# Nanobody substitutions against a probable Fe(2+)-trafficking protein

The target was a probable Fe(2+)-trafficking protein from Betaproteobacteria.

Target sequence: MGKMINCIKLGVESEGLDFPPVPGELGQKILDNVSKEAWQAWLKQQTMIINENRLNLSEEAARKYLRQQMEYYFFAGK

Starting nanobody, numbered sequentially along the chain: QVQLQESGGGLVQAGGSLRLSCAASGTISSITVTGWYRQAPGKQREWVAGIDGDGETLYADFVKGRFTISRDNAKNTVFLQMNSLKPEDTAVYYCNRWDLLRPYDDPPWGKGTQVTVSS

Backbone model:
Amino acid sequence: MGKMINCIKLGVESEGLDFPPVPGELGQKILDNVSKEAWQAWLKQQTMIINENRLNLSEEAARKYLRQQMEYYFFAGK
Amino acid sequence: QVQLQESGGGLVQAGGSLRLSCAASGTISSITVTGWYRQAPGKQREWVAGIDGDGETLYADFVKGRFTISRDNAKNTVFLQMNSLKPEDTAVYYCNRWDLLRPYDDPPWGKGTQVTVSS
């Protein structure tokens, strides 16, 4: 059961994640600021990005690109 | 199918150290994040630390400086080095993993490994 957080994407207080979905500073920011609902929406966007760009996630460059897209999705211009 | 098994727990005096192991039965892919969690009696399971296939790590606030997560790619093993242990660290410790694509597919938990820190 996640803590209640102020979701930066939804603009309301909502249930946050139980654990950071990725490590590193980005993982901490997501744990603090992104709700379960917003994370589920990102997963749909992630699928589209992977398919549209034909990403092979066994490659480091693809994983870095996806991580950059994730950060942009939640935190761009903020 | 990757299976994970925890080991390395035991009884230790406060201030002591333990090293936990999370052994995989198969190759852990580079898109997999491995995490350590713990559950003390009467408390909810809480996240402790995580490491991804690129070696990026993150720690819960209560760990700060005492525990270190690491991985050994050759042995498909993730470790949690726990130093400066306190009685409040007493818990069953679990490892689990998730893929970047499905991080909230709640995979089954193992039996864990008991860590007991005496005062």

All structures and binding outcomes here were predicted by computation, and none was measured in an experiment.

## The CDR3 and CDR1 contacts

The first design had leucine in place of Tyr104, a CDR3 residue that lay against target Leu17, Phe19 and Trp39 and hydrogen-bonded to the backbone of Asp18 and Phe19. Predicted binding was unchanged from the start. Leucine only grazed target Gln40, so the tyrosine's contacts apparently counted for little in this setting.

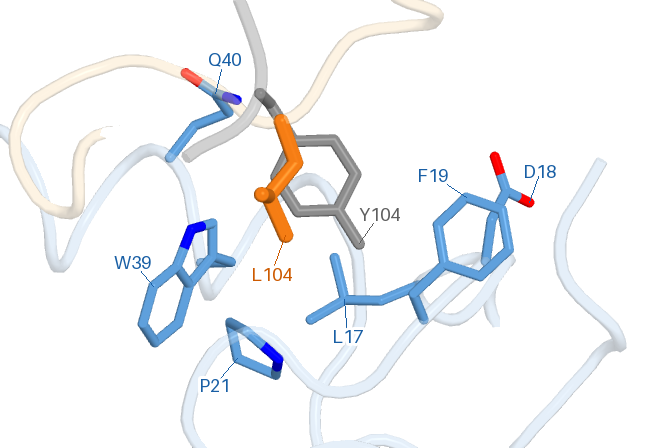
Leucine in place of Tyr104 near target Leu17, Phe19, Trp39 and Gln40, with the old side chain gray, the new one orange and target residues blue. Here and below, any dashes link polar atoms that lie close in one sampled model; the text follows the consensus of the predictions, so the two can differ.

Next came valine in place of Ile31, which rested on target Leu57 from CDR1. The design performed about as well in silico as the running best. Valine still reached Leu57, suggesting that isoleucine's extra carbon was dispensable. Elsewhere, binder Tyr104 lost its hydrogen bond to target Phe19.

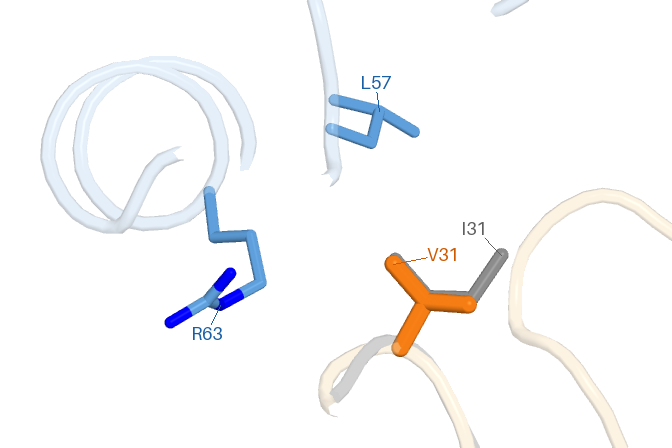
Valine in place of Ile31, with target Leu57 and Arg63.

Another design put tryptophan in place of Tyr104, enlarging the ring beside target Leu17, Phe19 and Trp39. There was no predicted gain or loss. Tryptophan kept that packing and added Pro21, but lacked the backbone hydrogen bonds, while binder Leu58 slipped off target Gly27. These changes may have cancelled out.

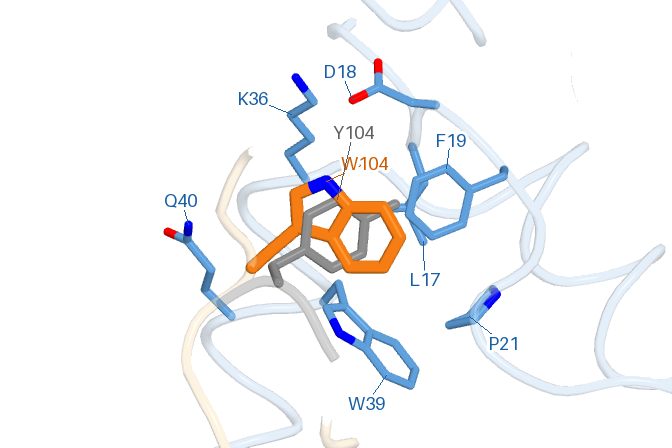
Tryptophan in place of Tyr104, with target Leu17, Phe19, Pro21 and Trp39.

Serine in place of Pro103 altered a CDR3 residue that just brushed target Leu43. The modelled interface held steady. Serine hydrogen-bonded to target Gln40, but such a bond at an interface edge may do little more than replace one with water.

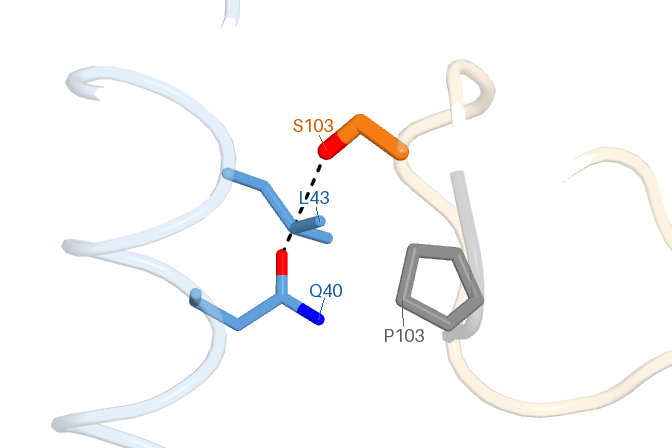
Serine in place of Pro103 near target Gln40 and Leu43, with the old binder overlaid on the new pose.

## CDR2, CDR1 and the target's arginines

Phenylalanine in place of Glu56 removed a CDR2 charge that sat against target Pro23. Predicted binding stayed level. The ring touched both Pro23 and Arg67, and binder Asp54 gained packing against target Arg63, yet the added contact brought no evident benefit. The starting sequence remained the running best.

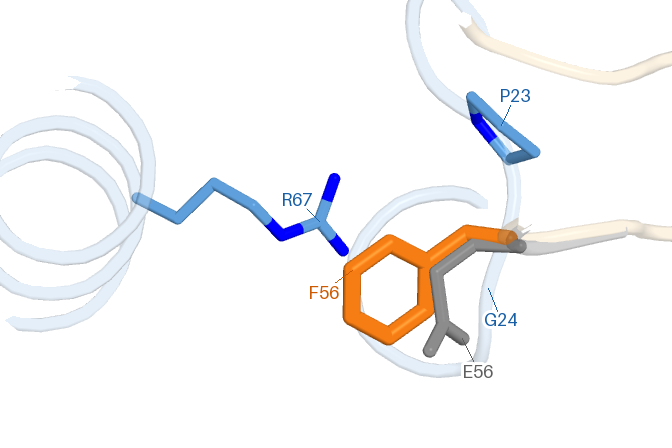
Phenylalanine in place of Glu56, with target Pro23, Gly24 and Arg67.

The next design combined alanine in place of Ser30, which hydrogen-bonded from CDR1 to target Arg63, with methionine in place of Glu56, beside target Pro23. It outperformed the start in silico and became the running best. Ala30 packed against Arg63, and Met56 against Pro23 and Arg67. Arginine's hydrocarbon stem can accept nonpolar neighbors, which may have helped. However, phenylalanine at 56 had made similar contacts to no advantage, and neither new substitution was tested alone, so the credit could not be divided.

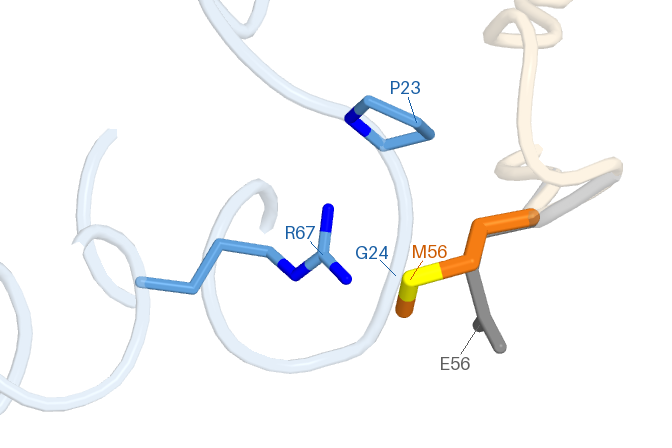
Methionine in place of Glu56, with target Pro23, Gly24 and Arg67.

Leucine in place of Asp52 changed a CDR2 residue that touched target Pro23 and, in the starting design, had also formed a salt bridge with Arg67. The predicted loss was large. The nanobody could no longer be placed on the target with confidence, leaving no new contacts to interpret. Plausibly this spot near an arginine needed a small, negatively charged side chain.

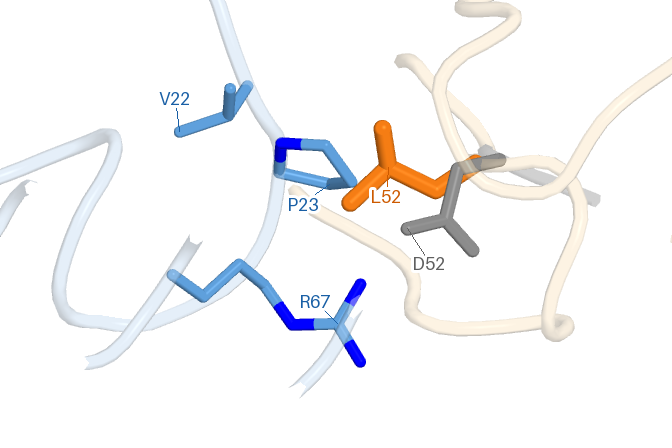
Leucine in place of Asp52 near target Val22, Pro23 and Arg67, with the variant overlaid on the earlier pose.

## CDR3 and the target's nonpolar surface

Tyrosine in place of Leu101 brought an aromatic ring to the CDR3 position resting on target Leu57. Predicted binding was reduced. Tyrosine kept Leu57 and also reached Ile50 in a target helix, so the contacts did not explain the decline. A rigid ring may have fitted less comfortably than leucine.

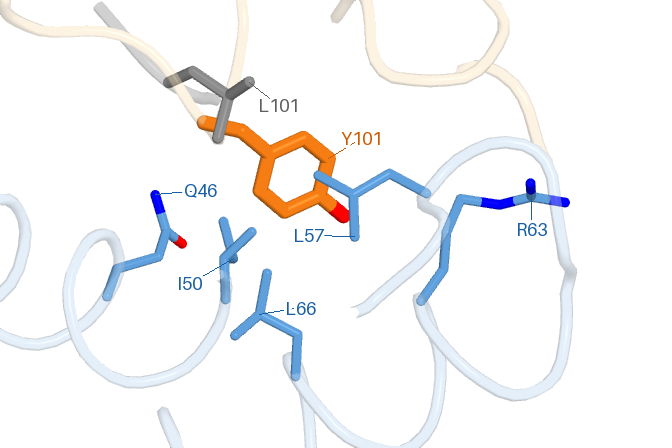
Tyrosine in place of Leu101, with target Gln46, Ile50 and Leu57.

Histidine in place of Trp98 shrank a CDR3 ring that covered target Phe19 and Pro21 and hydrogen-bonded to the Pro21 backbone. The modelled interface improved, and His98 joined Ala30 and Met56 in the running best. Histidine retained only the Phe19 contact, and binder Met56 lost touch with target Arg67. The contacts offered no explanation, though a smaller ring might have eased crowding against the target loop.

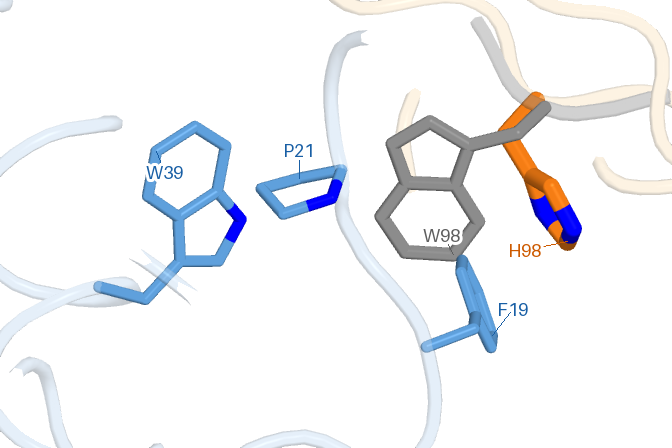
Histidine in place of Trp98, with target Phe19, Pro21 and Trp39.

Tryptophan in place of Tyr104 was then retried on this background, where the tyrosine merely skimmed target Gln40. Predicted binding was unchanged. Tryptophan spread across target Leu17, Phe19, Pro21, Lys36 and Trp39, so a broader footprint was evidently not enough to improve the design.

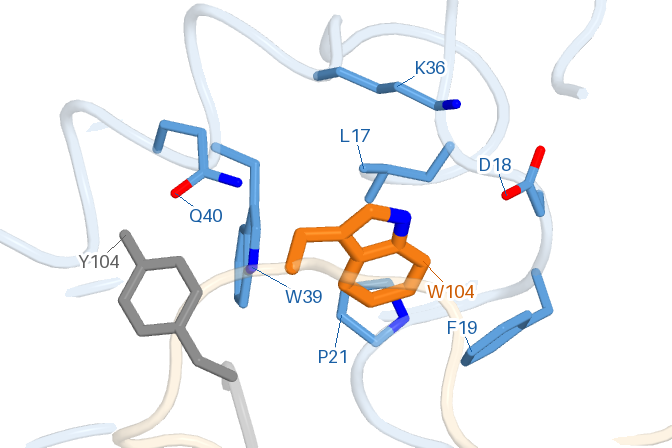
Tryptophan in place of Tyr104 near target Leu17, Phe19, Pro21, Lys36 and Trp39, with the old binder overlaid on the new pose.

## Around the target's proline-rich loop

One design paired tryptophan in place of Tyr59 with glutamine in place of Leu100. Tyr59, in CDR2, hardly touched target Gln28, while Leu100, in CDR3, packed against target Val22 and made a backbone hydrogen bond to Gln46. The pair underperformed badly in silico. Trp59 stayed marginal, and Gln100 kept Val22 but lost the hydrogen bond. Binder Tyr104 gained contact with target Trp39, and binder Asp54 lost a salt bridge to target Arg67. A polar amide beside valine was a plausible cause, but the substitutions were not separated.

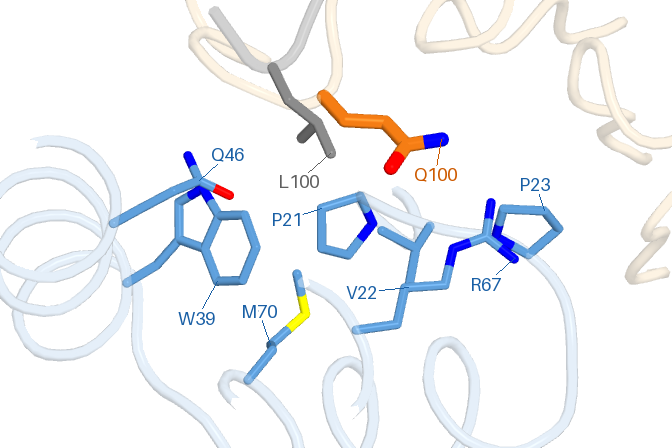
Glutamine in place of Leu100, with target Val22, Trp39 and Gln46.

Asparagine in place of Leu58 changed a CDR2 side chain that spanned target Pro20 and Pro23 in the loop and Gly27 and Gln28 in the following helix. The modelled interface deteriorated sharply. Asparagine touched only Pro23 and Gly24, and the salt bridge from binder Asp54 to target Arg67 disappeared. Proline rings offer no hydrogen-bonding partner to an amide, so this surface probably needed leucine's nonpolar bulk.

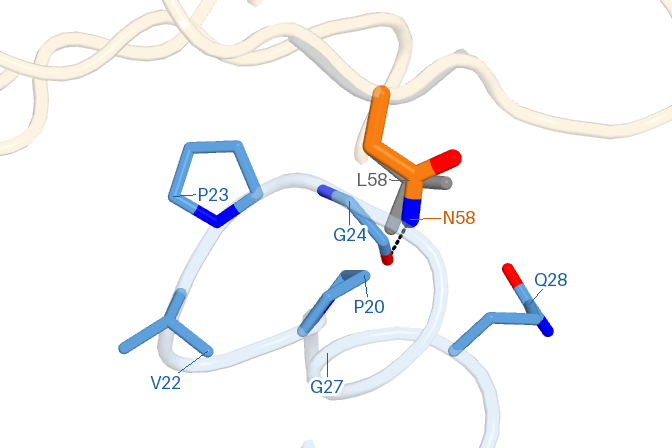
Asparagine in place of Leu58, with target Pro20, Pro23, Gly24, Gly27 and Gln28.

Leucine in place of Tyr104 was revisited, with the tyrosine still only glancing off target Gln40. This time predicted binding improved, and Leu104 was carried into the running best. It packed against target Phe19 and Trp39, which it had missed in the first design. Since tryptophan had reached both without benefit, compact shape may have mattered more than coverage. The earlier substitutions, perhaps nearby His98, had apparently changed what fitted here.

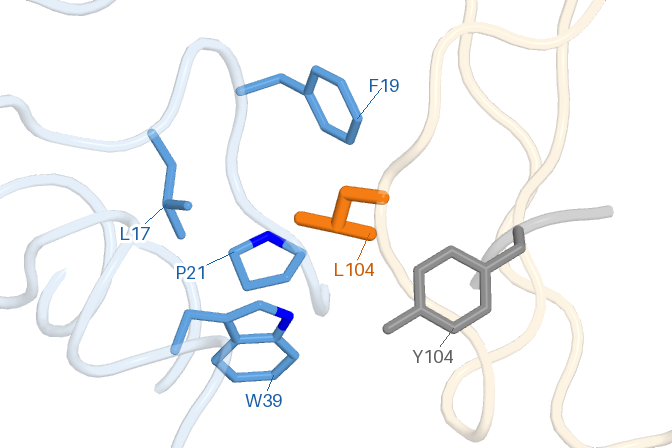
Leucine in place of Tyr104 near target Leu17, Phe19, Pro21 and Trp39, with the old binder overlaid on the new pose.

Serine in place of Asp52 was tried together with leucine in place of His98. In the running best, Asp52 touched target Pro23 and formed a salt bridge with Arg67, while His98 lay on target Phe19 and Pro21 and hydrogen-bonded to the Pro21 backbone. A large predicted loss followed, and no reliable bound arrangement emerged. Serine lacks the charge, and leucine's side chain cannot donate a hydrogen bond. Either could have been responsible, although the result agreed with the earlier sensitivity of Asp52.

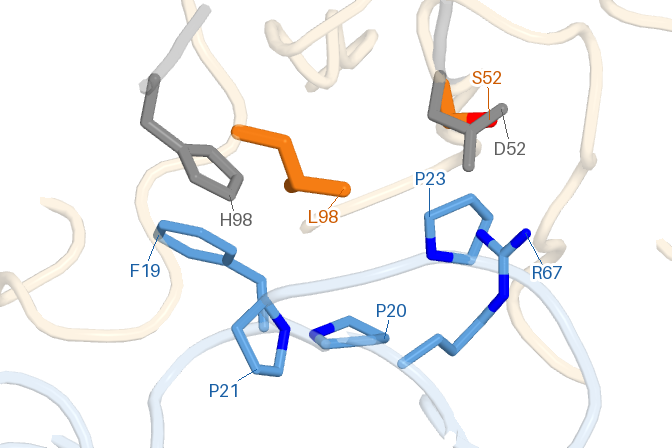
Serine in place of Asp52 and leucine in place of His98 near target Phe19, Pro21, Pro23 and Arg67, with the variant overlaid on the earlier pose.

Isoleucine in place of Val33 lengthened a CDR1 side chain that met target Pro23. The design matched the running best in silico and was not adopted. Isoleucine added target Val22 just as binder Leu100 lost it, so one contact seemed simply to replace another.

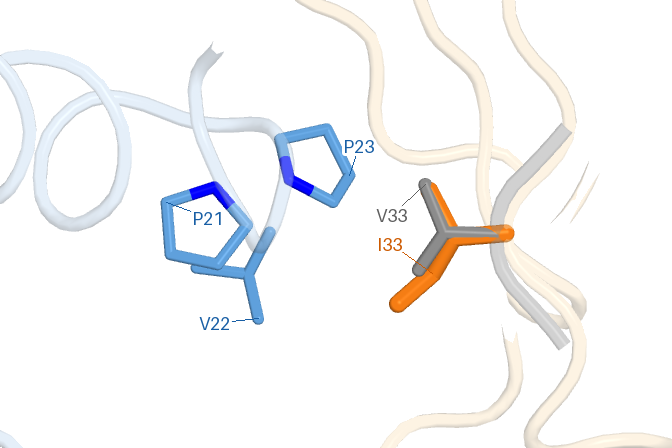
Isoleucine in place of Val33, with target Pro21, Val22 and Pro23.

## CDR3 and CDR2 beside the target's helices

Phenylalanine in place of Leu101 came with proline in place of Leu104. Leu101 had rested on target Gln46 and Leu57, and Leu104 on target Phe19 and Trp39. Predicted binding was greatly reduced. Phe101 left Leu57 for Leu66 and Met70, keeping Gln46 and forming a backbone hydrogen bond to it. Pro104 made no stable contact, and binder His98 came off target Phe19. Proline's constrained backbone may have reshaped CDR3, but an aromatic at 101 had already fared poorly, so both substitutions were suspect.

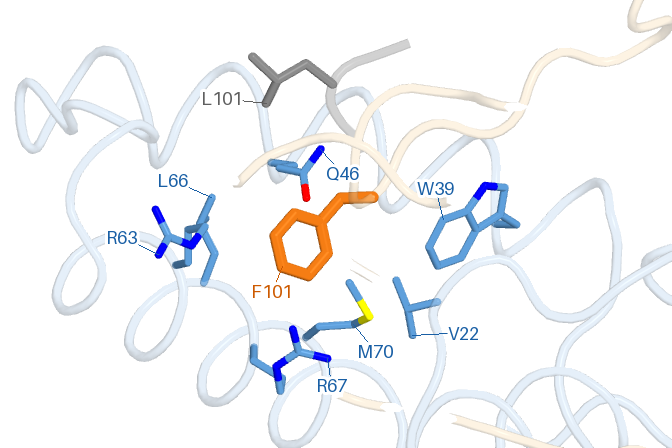
Phenylalanine in place of Leu101 near target Gln46, Leu66 and Met70, with the old binder overlaid on the new pose.

Glutamate in place of Asp54 extended a CDR2 acid that formed a salt bridge with target Arg63 while lying near the like charge of target Glu60. The design underperformed in silico. Glutamate kept the bridge and was no longer close to Glu60, so the contacts did not account for the loss. The longer, more flexible side chain may have been costlier to hold in place.

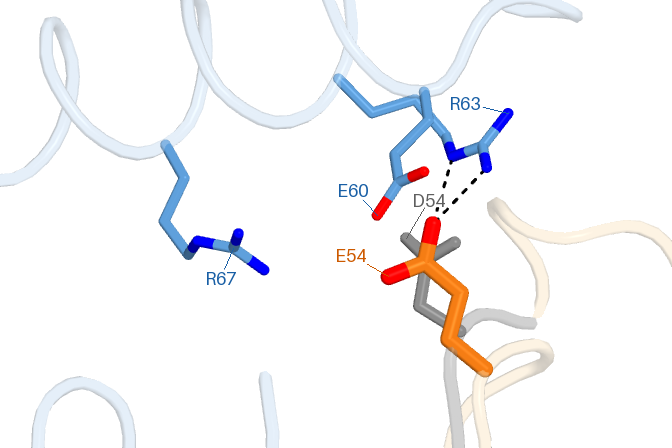
Glutamate in place of Asp54, with target Glu60, Arg63 and Arg67.

Glutamate in place of Leu104 put a charge at the position facing target Phe19 and Trp39. The modelled interface deteriorated severely. Glu104 found no lasting partner, and binder His98 lost its packing on target Phe19 and Pro21 along with its hydrogen bond, although binder Leu100 gained target Trp39. The carboxylate probably favored water over the aromatic patch, unsettling the rest of CDR3.

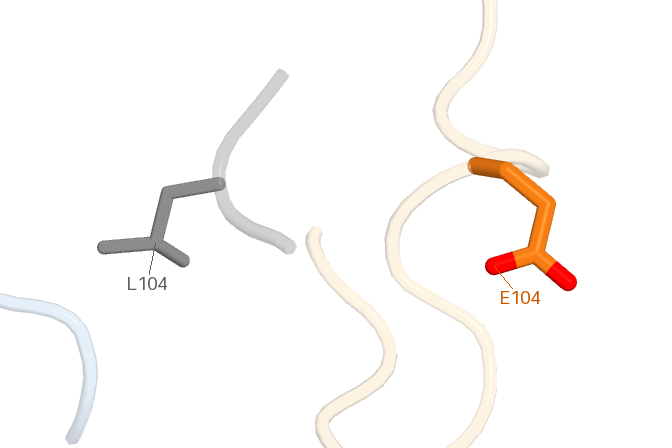
Glutamate in place of Leu104, with the old binder overlaid on the new pose and no target residue near enough to draw.

## The whole interface

The best design overall carried Ala30, Met56, His98 and Leu104. It far outperformed the starting nanobody in silico, and its interface was predicted with confidence.

Best sequence: QVQLQESGGGLVQAGGSLRLSCAASGTISAITVTGWYRQAPGKQREWVAGIDGDGMTLYADFVKGRFTISRDNAKNTVFLQMNSLKPEDTAVYYCNRHDLLRPLDDPPWGKGTQVTVSS

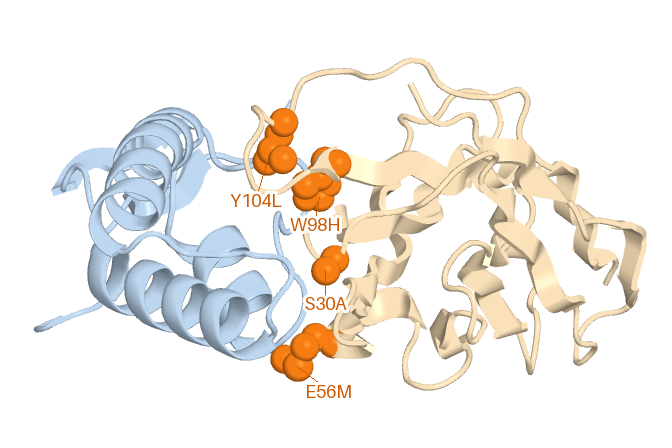
The whole complex, with the target pale blue, the binder pale orange and side chains that differ from the start as orange spheres.

The predictions favored a largely nonpolar grip on the target loop from Phe19 to Gly24. Binder Leu58 covered the target's Pro20 and Pro23, with valine or isoleucine at 33 alongside and Leu100 on target Val22. The compact His98 ring met target Phe19 and Pro21, and with it present, leucine was the preferred residue at 104 against target Phe19 and Trp39. Binder Tyr37 and Trp47 in the framework also packed on Phe19, and binder Thr57 made a backbone hydrogen bond with Gly24, though these positions were never varied.

Beside the target's Arg67 and Arg63, the predictions favored short acids, binder Asp52 and Asp54, with Ala30 and Met56 supported only as a pair. Target Leu57 was best served by aliphatic side chains, leucine at 101 and isoleucine or valine at 31.

The changes to avoid, according to these predictions, were removing the charge at 52, lengthening the acid at 54, a polar residue at 58, an acid at 104 and an aromatic at 101. Glutamine at 100, tryptophan at 59, leucine at 98 and proline at 104 appeared only in unfavorable pairs, so their individual costs remained uncertain. Larger side chains that merely touched more of this target repeatedly brought no predicted gain.